# Editing a nanobody against a UPF0235 protein

## The starting design and how it sits

The starting design is a 120-residue nanobody modelled against COA52_14510, a UPF0235 protein from Alphaproteobacteria. All structures and binding effects here are computed, not measured.

Target sequence: MAADDHSDLRLFIGDSRAFNLRVTPNASANKIKLDNGSGRVSTPNSPGDSSGKPDDEKILRIYVTCAPEDGKANKAVIKLLAKALGVPKSGLQVIRGHKSRTKTIAFL

Starting nanobody: QVQLQESGGGLVQPGGSLRLSCAASGSIFDVYLMGWYRQAPGKQREQVATITDDGSTNYADSVKGRFTISRDNAKNTVYLQMNSLKPEDTAVYYCNAVHFDSRGRFRDSWGQGTQVTVSS

Predicted complex (target, then binder):
């Protein structure tokens, strides 16, 4: 259900004023995905790898259908996030990564 | 931790000007965004102006053309030049900084606030 992705998004962000995300342009659909960090591949003999990925390794991924031109992708990311979070677009700003697939978004 | 100190508030007549300053000190690792917010009695805090480390700005519609935010990254200091002040600008003005701590988490810090009163 799409509602689970939005619940996970709210939990990922919490009370934080900003968060990082990764953008994939030219996608088949606009989509928000929180990558929980893949579960480690279970191996019987992983002697030095005793911890799974902690929550701080989660990656917020945003897929947008538009081309990767900086202005179009940033606009699409803000629109999708505003809708998913239930906030106005004017309450979000890209504060770093305007020309990068890794972006930082702040609540204003 | 990170401490923010505002200065420059006061009493001014309508049409007048003030310049607010806010210096950040303490354990500052990477400050992404600095800005000014204000809160009038009985109202919610509202964004006034923000500025990123590369100089991109955002202003509330109510202050566009009258207020100018600027920033000195070497000193981690943000300024707000307020011109053509109106009684509606009366509020406590708070400095805010969004920063990235050494453990990779976003934090924000708030100043104690400085009063701006615009009254004839």
């Amino acid at each position: 259900m799409a509602a689970d992705d939005h619940s996970d998004l709210r939990l990922f962000i919490g009370d934080s004023r900003a968060f990082n995300l990764r953008v994939t342009p030219n996608a088949s659909a606009n989509k928000i995905k929180l990558d929980n960090g893949s579960g480690r591949v279970s191996t019987p003999n992983s002697p030095g790898d005793s911890s799974g990925k902690p929550d701080d390794e989660k990656i917020l991924r945003i897929y947008v259908t538009c081309a990767p031109e900086d202005g179009k992708a940033n606009k699409a990311v803000i629109k999708l996030l505003a809708k998913a979070l239930g906030v106005p677009k004017s309450g979000l700003q890209v504060i770093r990564g305007h020309k990068s697939r890794t972006k930082t978004i702040a609540f204003l | 931790q990170v401490q923010l100190q505002e200065s420059g508030g006061g009493l001014v007549q309508p049409g007048g000007s003030l310049r607010l300053s806010c210096a950040a000190s303490g354990s500052i690792f990477d400050v992404y965004l600095m800005g000014w917010y204000r809160q009038a009695p009985g109202k919610q805090r509202e964004q006034v102006a923000t500025i990123t480390d590369d100089g991109s700005t955002n202003y509330a519609d109510s202050v566009k053309g009258r207020f100018t935010i600027s920033r000195d990254n070497a000193k981690n200091t943000v300024y707000l030049q307020m011109n053509s002040l109106k009684p509606e600008d009366t509020a406590v003005y708070y400095c805010n900084a969004v920063h990235f701590d050494s453990r990779g988490r976003f934090r924000d810090s708030w100043g104690q606030g400085t009063q701006v009163t615009v009254s004839s």

Numbering is sequential along each chain, not by an antibody scheme. Residues belong to the binder unless labelled as the target's.

CDR1 and CDR2 cover one target strand. Y32, L33 and T52 pack against target I95, T50 hydrogen-bonds to target Q93, and D30 and D53 form salt bridges with target R96. Y32 also touches target R96 and T104, hydrogen-bonding to the arginine.

Target R17 anchors a second patch, with hydrogen bonds to framework Y37 and CDR3 N96, packing from V98 and a salt bridge to D108. F106 lies across target A18, F19, N20 and T104.

## D108E

The predicted affinity conferred by D108E roughly equals that of the starting design. Glutamate is one methylene longer than aspartate but keeps the charge, and it still packs against target R17 and forms the salt bridge. The starting design remains the current lead.

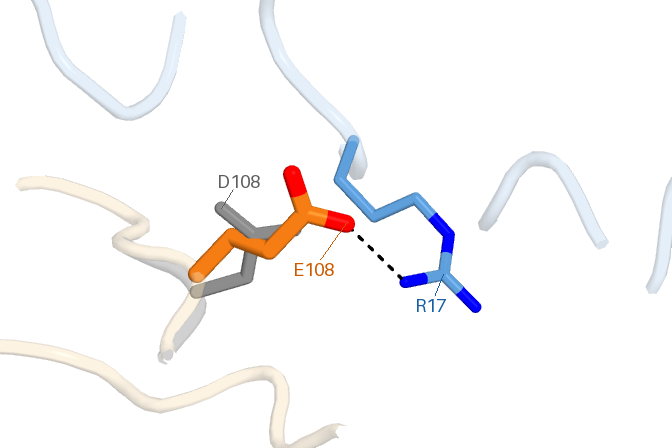
D108E beside target R17, with the old binder laid onto the new pose, the old side chain gray, the new one orange and the target blue. Throughout, dashed lines are the polar contacts of just the one model drawn; the text goes by what most predictions agree on, which may be fewer bonds.

## S56D and D108Q

The S56D, D108Q mutant is predicted to bind the target far worse, and it cannot be placed reliably. S56 only grazes target Q93, whereas D108 pairs with target R17. Losing that charge pair is a plausible cause, though the new acid at 56 may contribute.

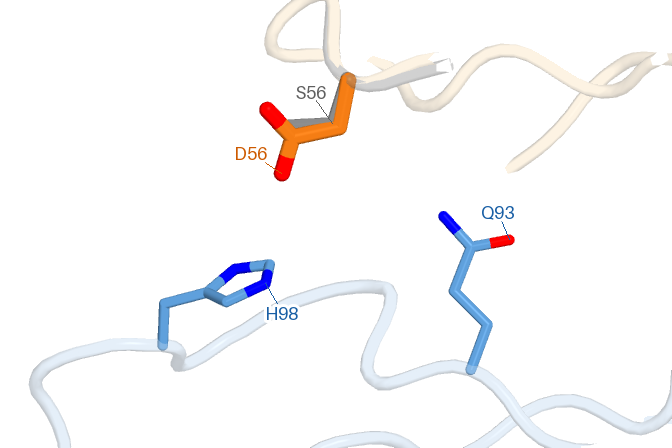
S56D near target Q93 and H98, with the mutant laid onto the earlier pose.

## F29S and Y32H

As a result of F29S and Y32H, computed affinity holds. Position 29 has no steady contact either way. The smaller histidine still rests on target R96 but loses tyrosine's other contacts, and the D30 salt bridge goes too. Those interactions appear dispensable here. The current lead is unchanged.

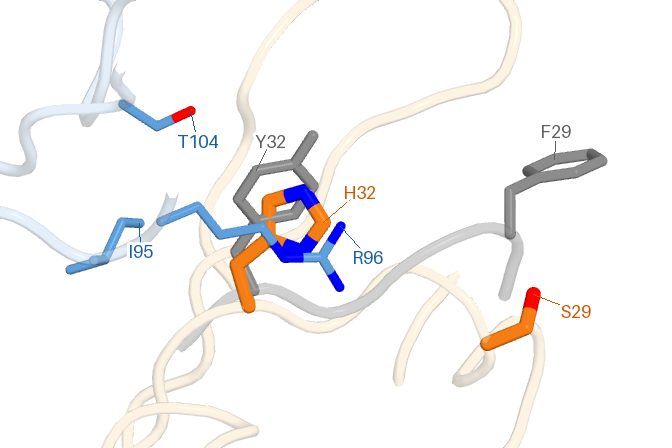
Y32H and F29S with target I95, R96 and T104.

## Y32L, L33F, S56A and F106Y

The Y32L, L33F, S56A, F106Y mutant's engagement with the target is expected to fade. L32 keeps packing on target I95 and R96 but loses the hydrogen bond. F33 spreads from target I95 onto Q93, A106 and L108, while A56 hardly makes contact. Y106 gains a hydrogen bond to target N20 and leaves target F19. New contacts evidently do not guarantee improvement, and no single edit can be blamed.

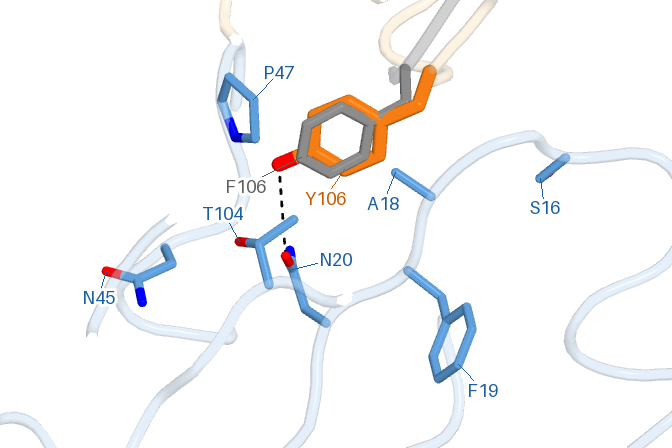
F106Y among target residues including A18, F19, N20 and T104.

## Y32Q and V98W

With Y32Q and V98W, this binder is predicted to grip the target far worse. No dependable pose emerges. Tryptophan may crowd target R17 where the small valine fits, and glutamine removes the ring lying against target I95 and R96.

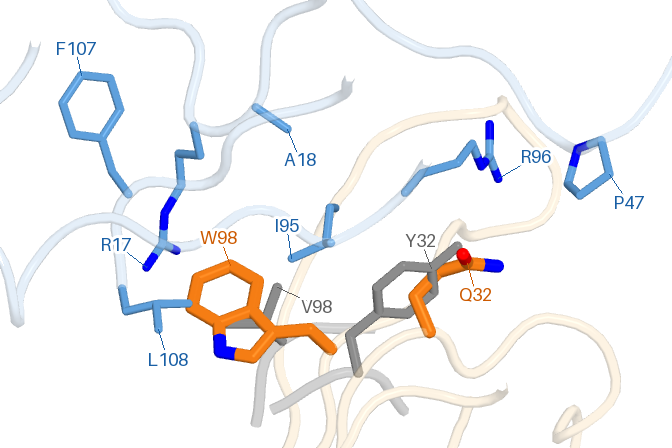
Y32Q and V98W with target residues including R17, I95 and R96.

## L33N

The binder is altered by L33N. Its modelled grip is thereby greatly loosened, and its placement becomes uncertain. Leucine packs on target I95. Asparagine is shorter and polar, so it probably makes a poor partner for that hydrocarbon side chain.

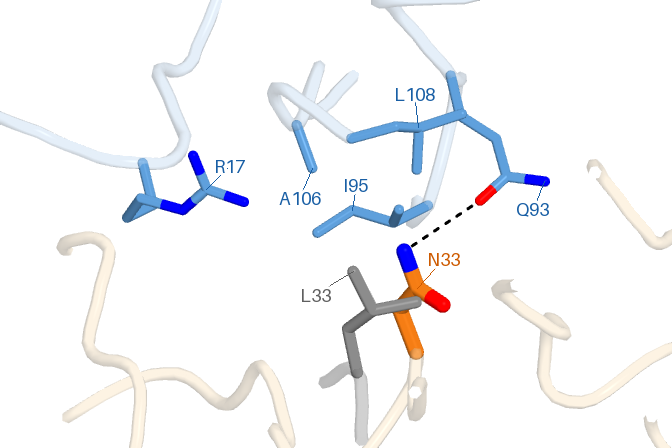
L33N with target R17, Q93, I95, A106 and L108.

## Y32Q, L33I, T52L and F106T

The predicted affinity conferred by Y32Q, L33I, T52L and F106T trails far behind that of the current lead. The edits reshape the cluster around target I95 and remove the ring covering target A18 through N20. Either change could be costly, but there is no trustworthy pose to inspect.

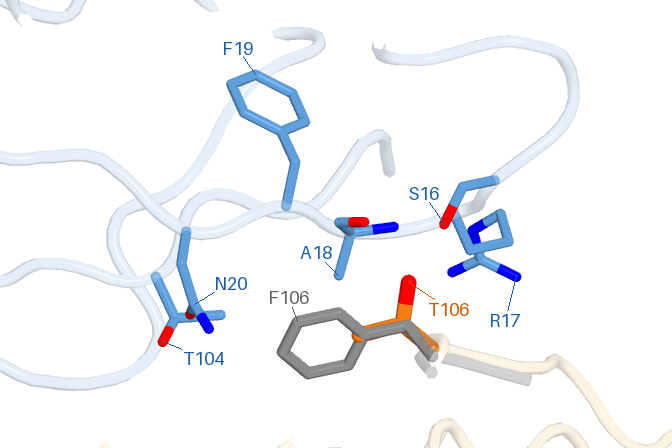
F106T near target S16 through N20 and T104, with the mutant laid onto the earlier pose.

## L33I

The L33I mutant binds the target far worse in the prediction, with no settled pose. Isoleucine matches leucine in size and is also hydrophobic, but it branches closer to the backbone. Together with L33N, this suggests that the site against target I95 selects for shape as well as hydrophobicity.

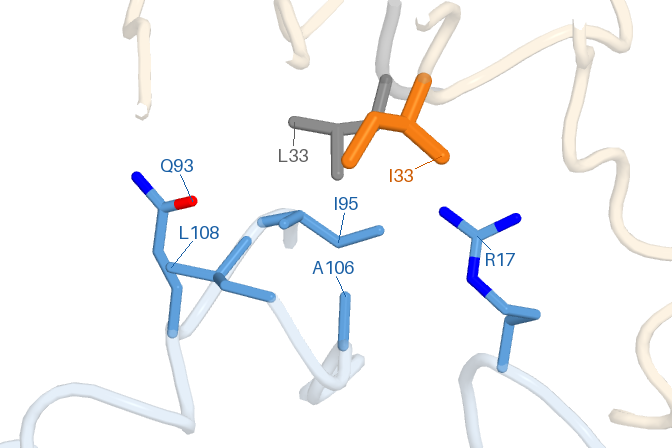
L33I with target R17, Q93, I95, A106 and L108.

## H99R and R107Y

As a result of H99R and R107Y, predicted affinity holds. Neither CDR3 position contacts the target steadily, before or after. The salt bridge from D30 to target R96 again disappears without evident cost. The edits are not kept.

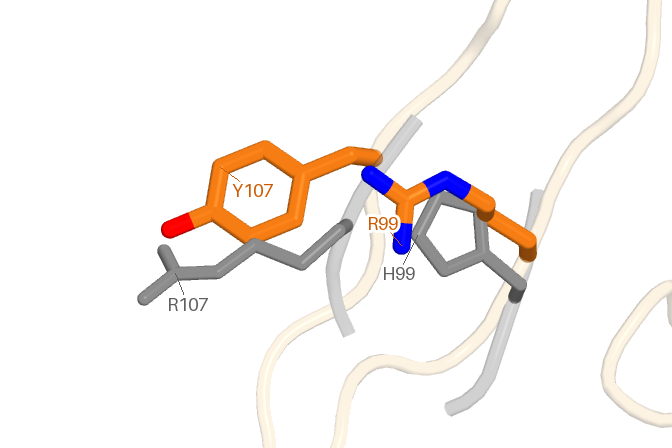
R107Y and H99R, with no target residue close enough to draw.

## D30P, T52G, N96S and V98I

The D30P, T52G, N96S, V98I mutant's computed engagement with the target fades, and its pose is uncertain. Proline removes a charge facing target R96, and glycine removes a side chain from target I95. The other edits alter the hydrogen bonding and packing groups around target R17. Any of these could matter.

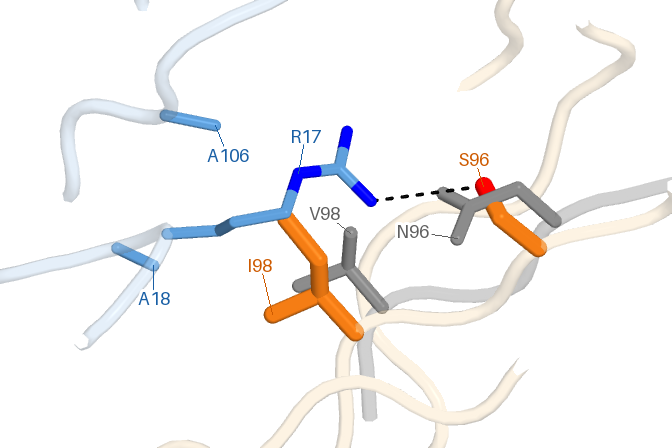
V98I and N96S with target R17, A18 and A106.

## F100E

With F100E, this binder is predicted to grip the target better. Neither residue at this CDR3 position makes a steady target contact, so the contacts do not explain the gain. An added negative charge might suit a surface bearing arginines. This mutant becomes the current lead.

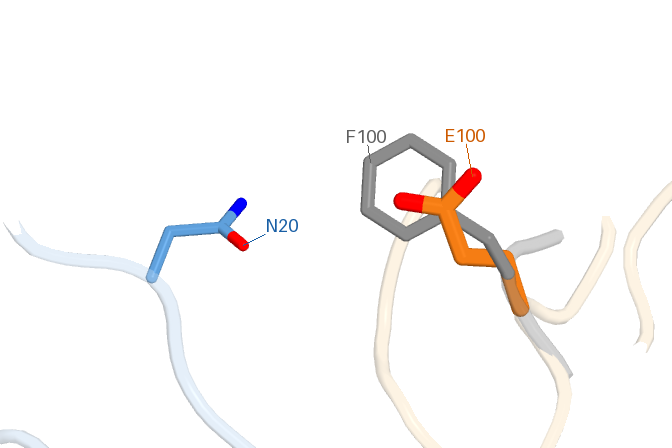
F100E near target N20.

## D108V

The binder is altered by D108V. Its predicted grip is thereby loosened sharply, leaving no reliable pose. Valine cannot form a salt bridge with target R17. Since glutamate is tolerated here and the glutamine-bearing mutant fares badly, the negative charge is probably what counts.

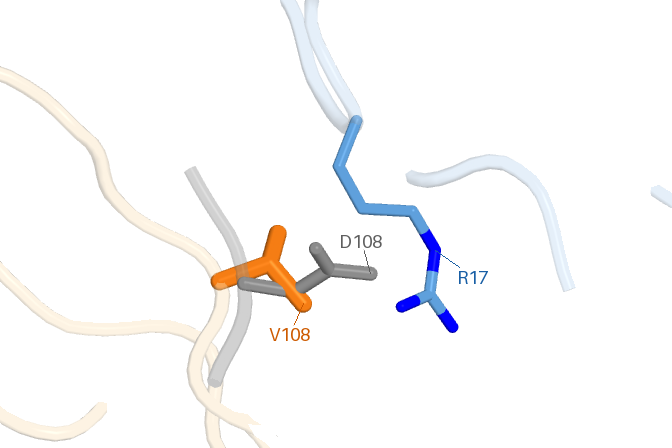
D108V beside target R17, with the mutant laid onto the earlier pose.

## Y32F and F106I

The computed affinity conferred by Y32F and F106I falls far short of the current lead's, and the binder cannot be placed with confidence. Y32F removes only a hydroxyl beside target I95 and R96. F106I removes the flat ring covering target A18, F19, N20 and T104, making it the likelier cause, though it is not tested alone.

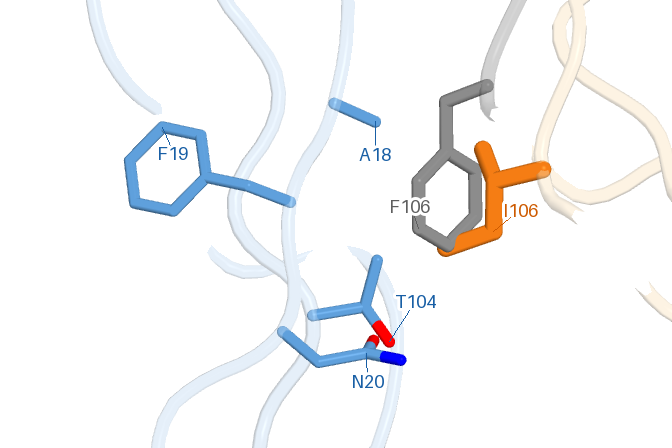
F106I with target A18, F19, N20 and T104.

## F29S, Y32H, H99Y and F106Y

The F29S, Y32H, H99Y, F106Y mutant is expected to bind the target better. Y106 keeps phenylalanine's packing, adds a hydrogen bond to target N20 and pairs backbone to backbone with target R17. H32 packs only on target R96, which loses its salt bridge to D53. S29 and Y99, like their predecessors, make no steady contact.

A ring with a polar tip offers an attractive explanation, but F106Y also appears in an earlier mutant that fares worse, so credit stays with the group. All four edits join F100E in the current lead.

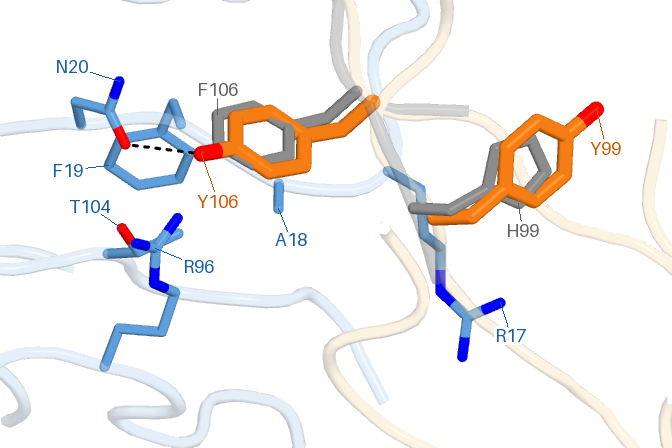
F106Y and H99Y with target R17 through N20, R96 and T104.

## T52F

As a result of T52F, modelled affinity decreases steeply, and no convincing pose remains. Threonine sits directly against target I95. A phenyl ring probably needs more room than this spot offers.

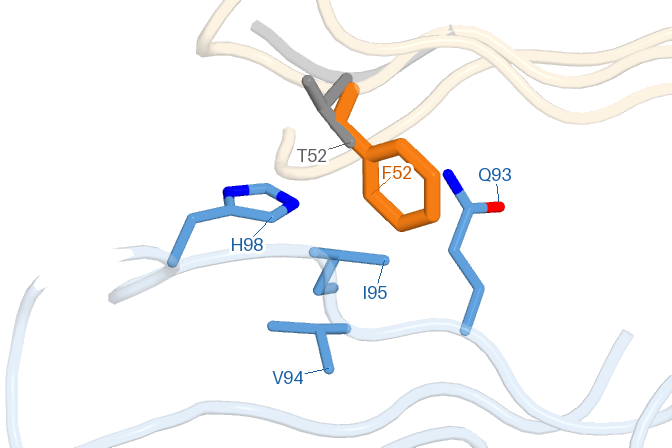
T52F near target Q93, V94, I95 and H98, with the mutant laid onto the earlier pose.

## T50N and E100W

The T50N, E100W mutant's predicted engagement with the target remains steady. N50 preserves the hydrogen bond to target Q93 but loses threonine's packing on target L108. In the current lead, E100 forms a salt bridge with target R96, whereas W100 merely brushes target N20.

Elsewhere, Y106 lets go of target N20, H32 and D53 gain polar contacts with target R96, and N58 hydrogen-bonds to target Q93. Gains and losses may cancel. Neither edit is kept.

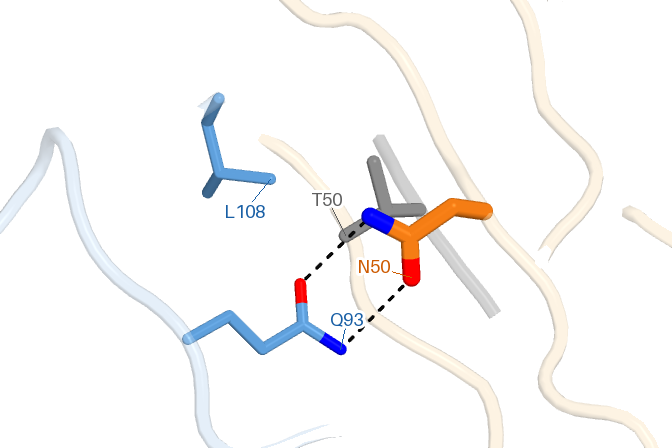
T50N with target Q93 and L108.

## I28T

With I28T, this binder is modelled to grip the target about the same. Neither side chain at this CDR1 position touches the target consistently, which fits the neutral result. The current lead stands.

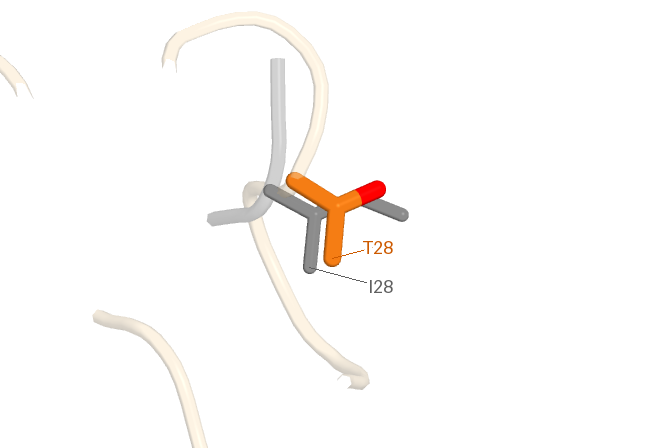
I28T, with no target residue close enough to draw.

## H32D, T57A, N58L and N96Y

The binder is altered by H32D, T57A, N58L and N96Y. Its computed grip is thereby much loosened. D32 gains a salt bridge with target R96 and packs on target I95. L58 still rests on target Q93, while A57 loses a marginal contact there.

Around target R17, however, the hydrogen bonds from N96 and Y37 vanish along with V98's packing, and Q47 leaves target L108. The bulky Y96 plausibly disrupts this network, and new contacts from Y106 to target S16 and R17 apparently cannot compensate.

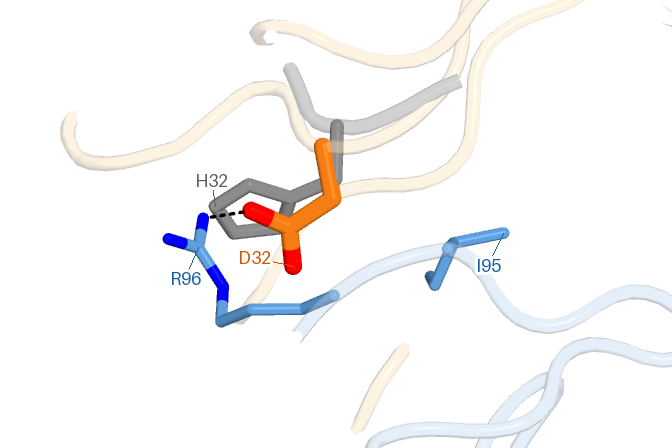
H32D with target I95 and R96.

## S56I and D101V

The predicted affinity conferred by S56I and D101V exceeds that of the current lead. Serine only skims target Q93 and H98, whereas the larger, nonpolar isoleucine packs against that histidine. Position 101 has no steady contact either way. Y106 gains a backbone hydrogen bond to target S16 and packing on target R17, while T50 leaves target L108. The added packing may explain the gain, though neither edit is isolated. Both are carried forward.

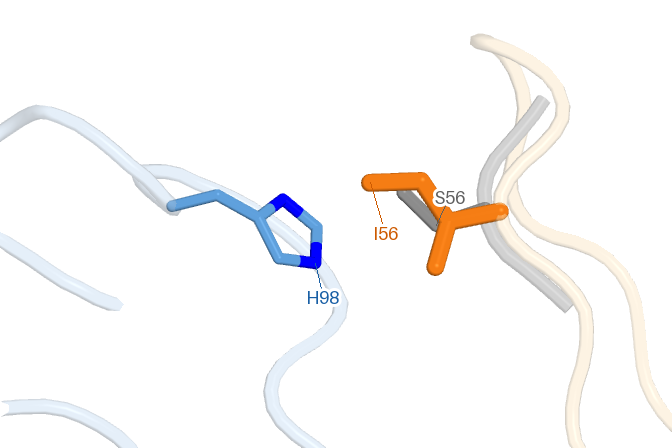
S56I with target H98.

## The final design

The best design carries F29S, Y32H, S56I, H99Y, F100E, D101V and F106Y. It is predicted to bind far better than the start, with a confidently modelled interface.

Final nanobody: QVQLQESGGGLVQPGGSLRLSCAASGSISDVHLMGWYRQAPGKQREQVATITDDGITNYADSVKGRFTISRDNAKNTVYLQMNSLKPEDTAVYYCNAVYEVSRGRYRDSWGQGTQVTVSS

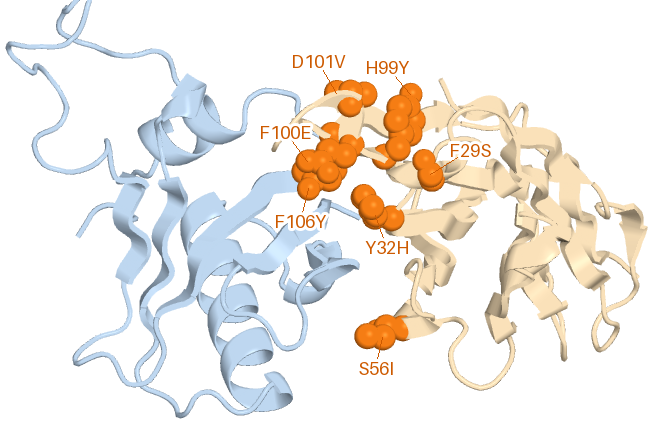
The whole final complex, with the target pale blue, the binder pale orange and side chains that differ from the start as orange spheres.

## What this target wants from a binder

The predictions favor an intact network around target R17: an acid at 108, hydrogen bonds from Y37 and N96, and a compact V98. Beside it, they favor an aromatic residue at 106. In the final design, tyrosine there covers target R17, A18, N20 and T104 and adds hydrogen bonds, while R107 forms a salt bridge with target D15.

Against target I95, the preference is for leucine at 33 and a modest side chain such as threonine at 52. Threonine or asparagine at 50 can hydrogen-bond to target Q93, tyrosine or histidine at 32 can rest on target R96, and isoleucine at 56 reaches target H98. Glutamate is favored over phenylalanine at 100, for uncertain reasons, while the salt bridges from D30 and D53 appear optional.

The predictions argue most directly against removing the charge at 108, placing a polar or beta-branched residue at 33, and putting a large ring at 52. On the weaker evidence of combined edits, they also disfavor bulky aromatics at 96 or 98 and the loss of the ring at 106.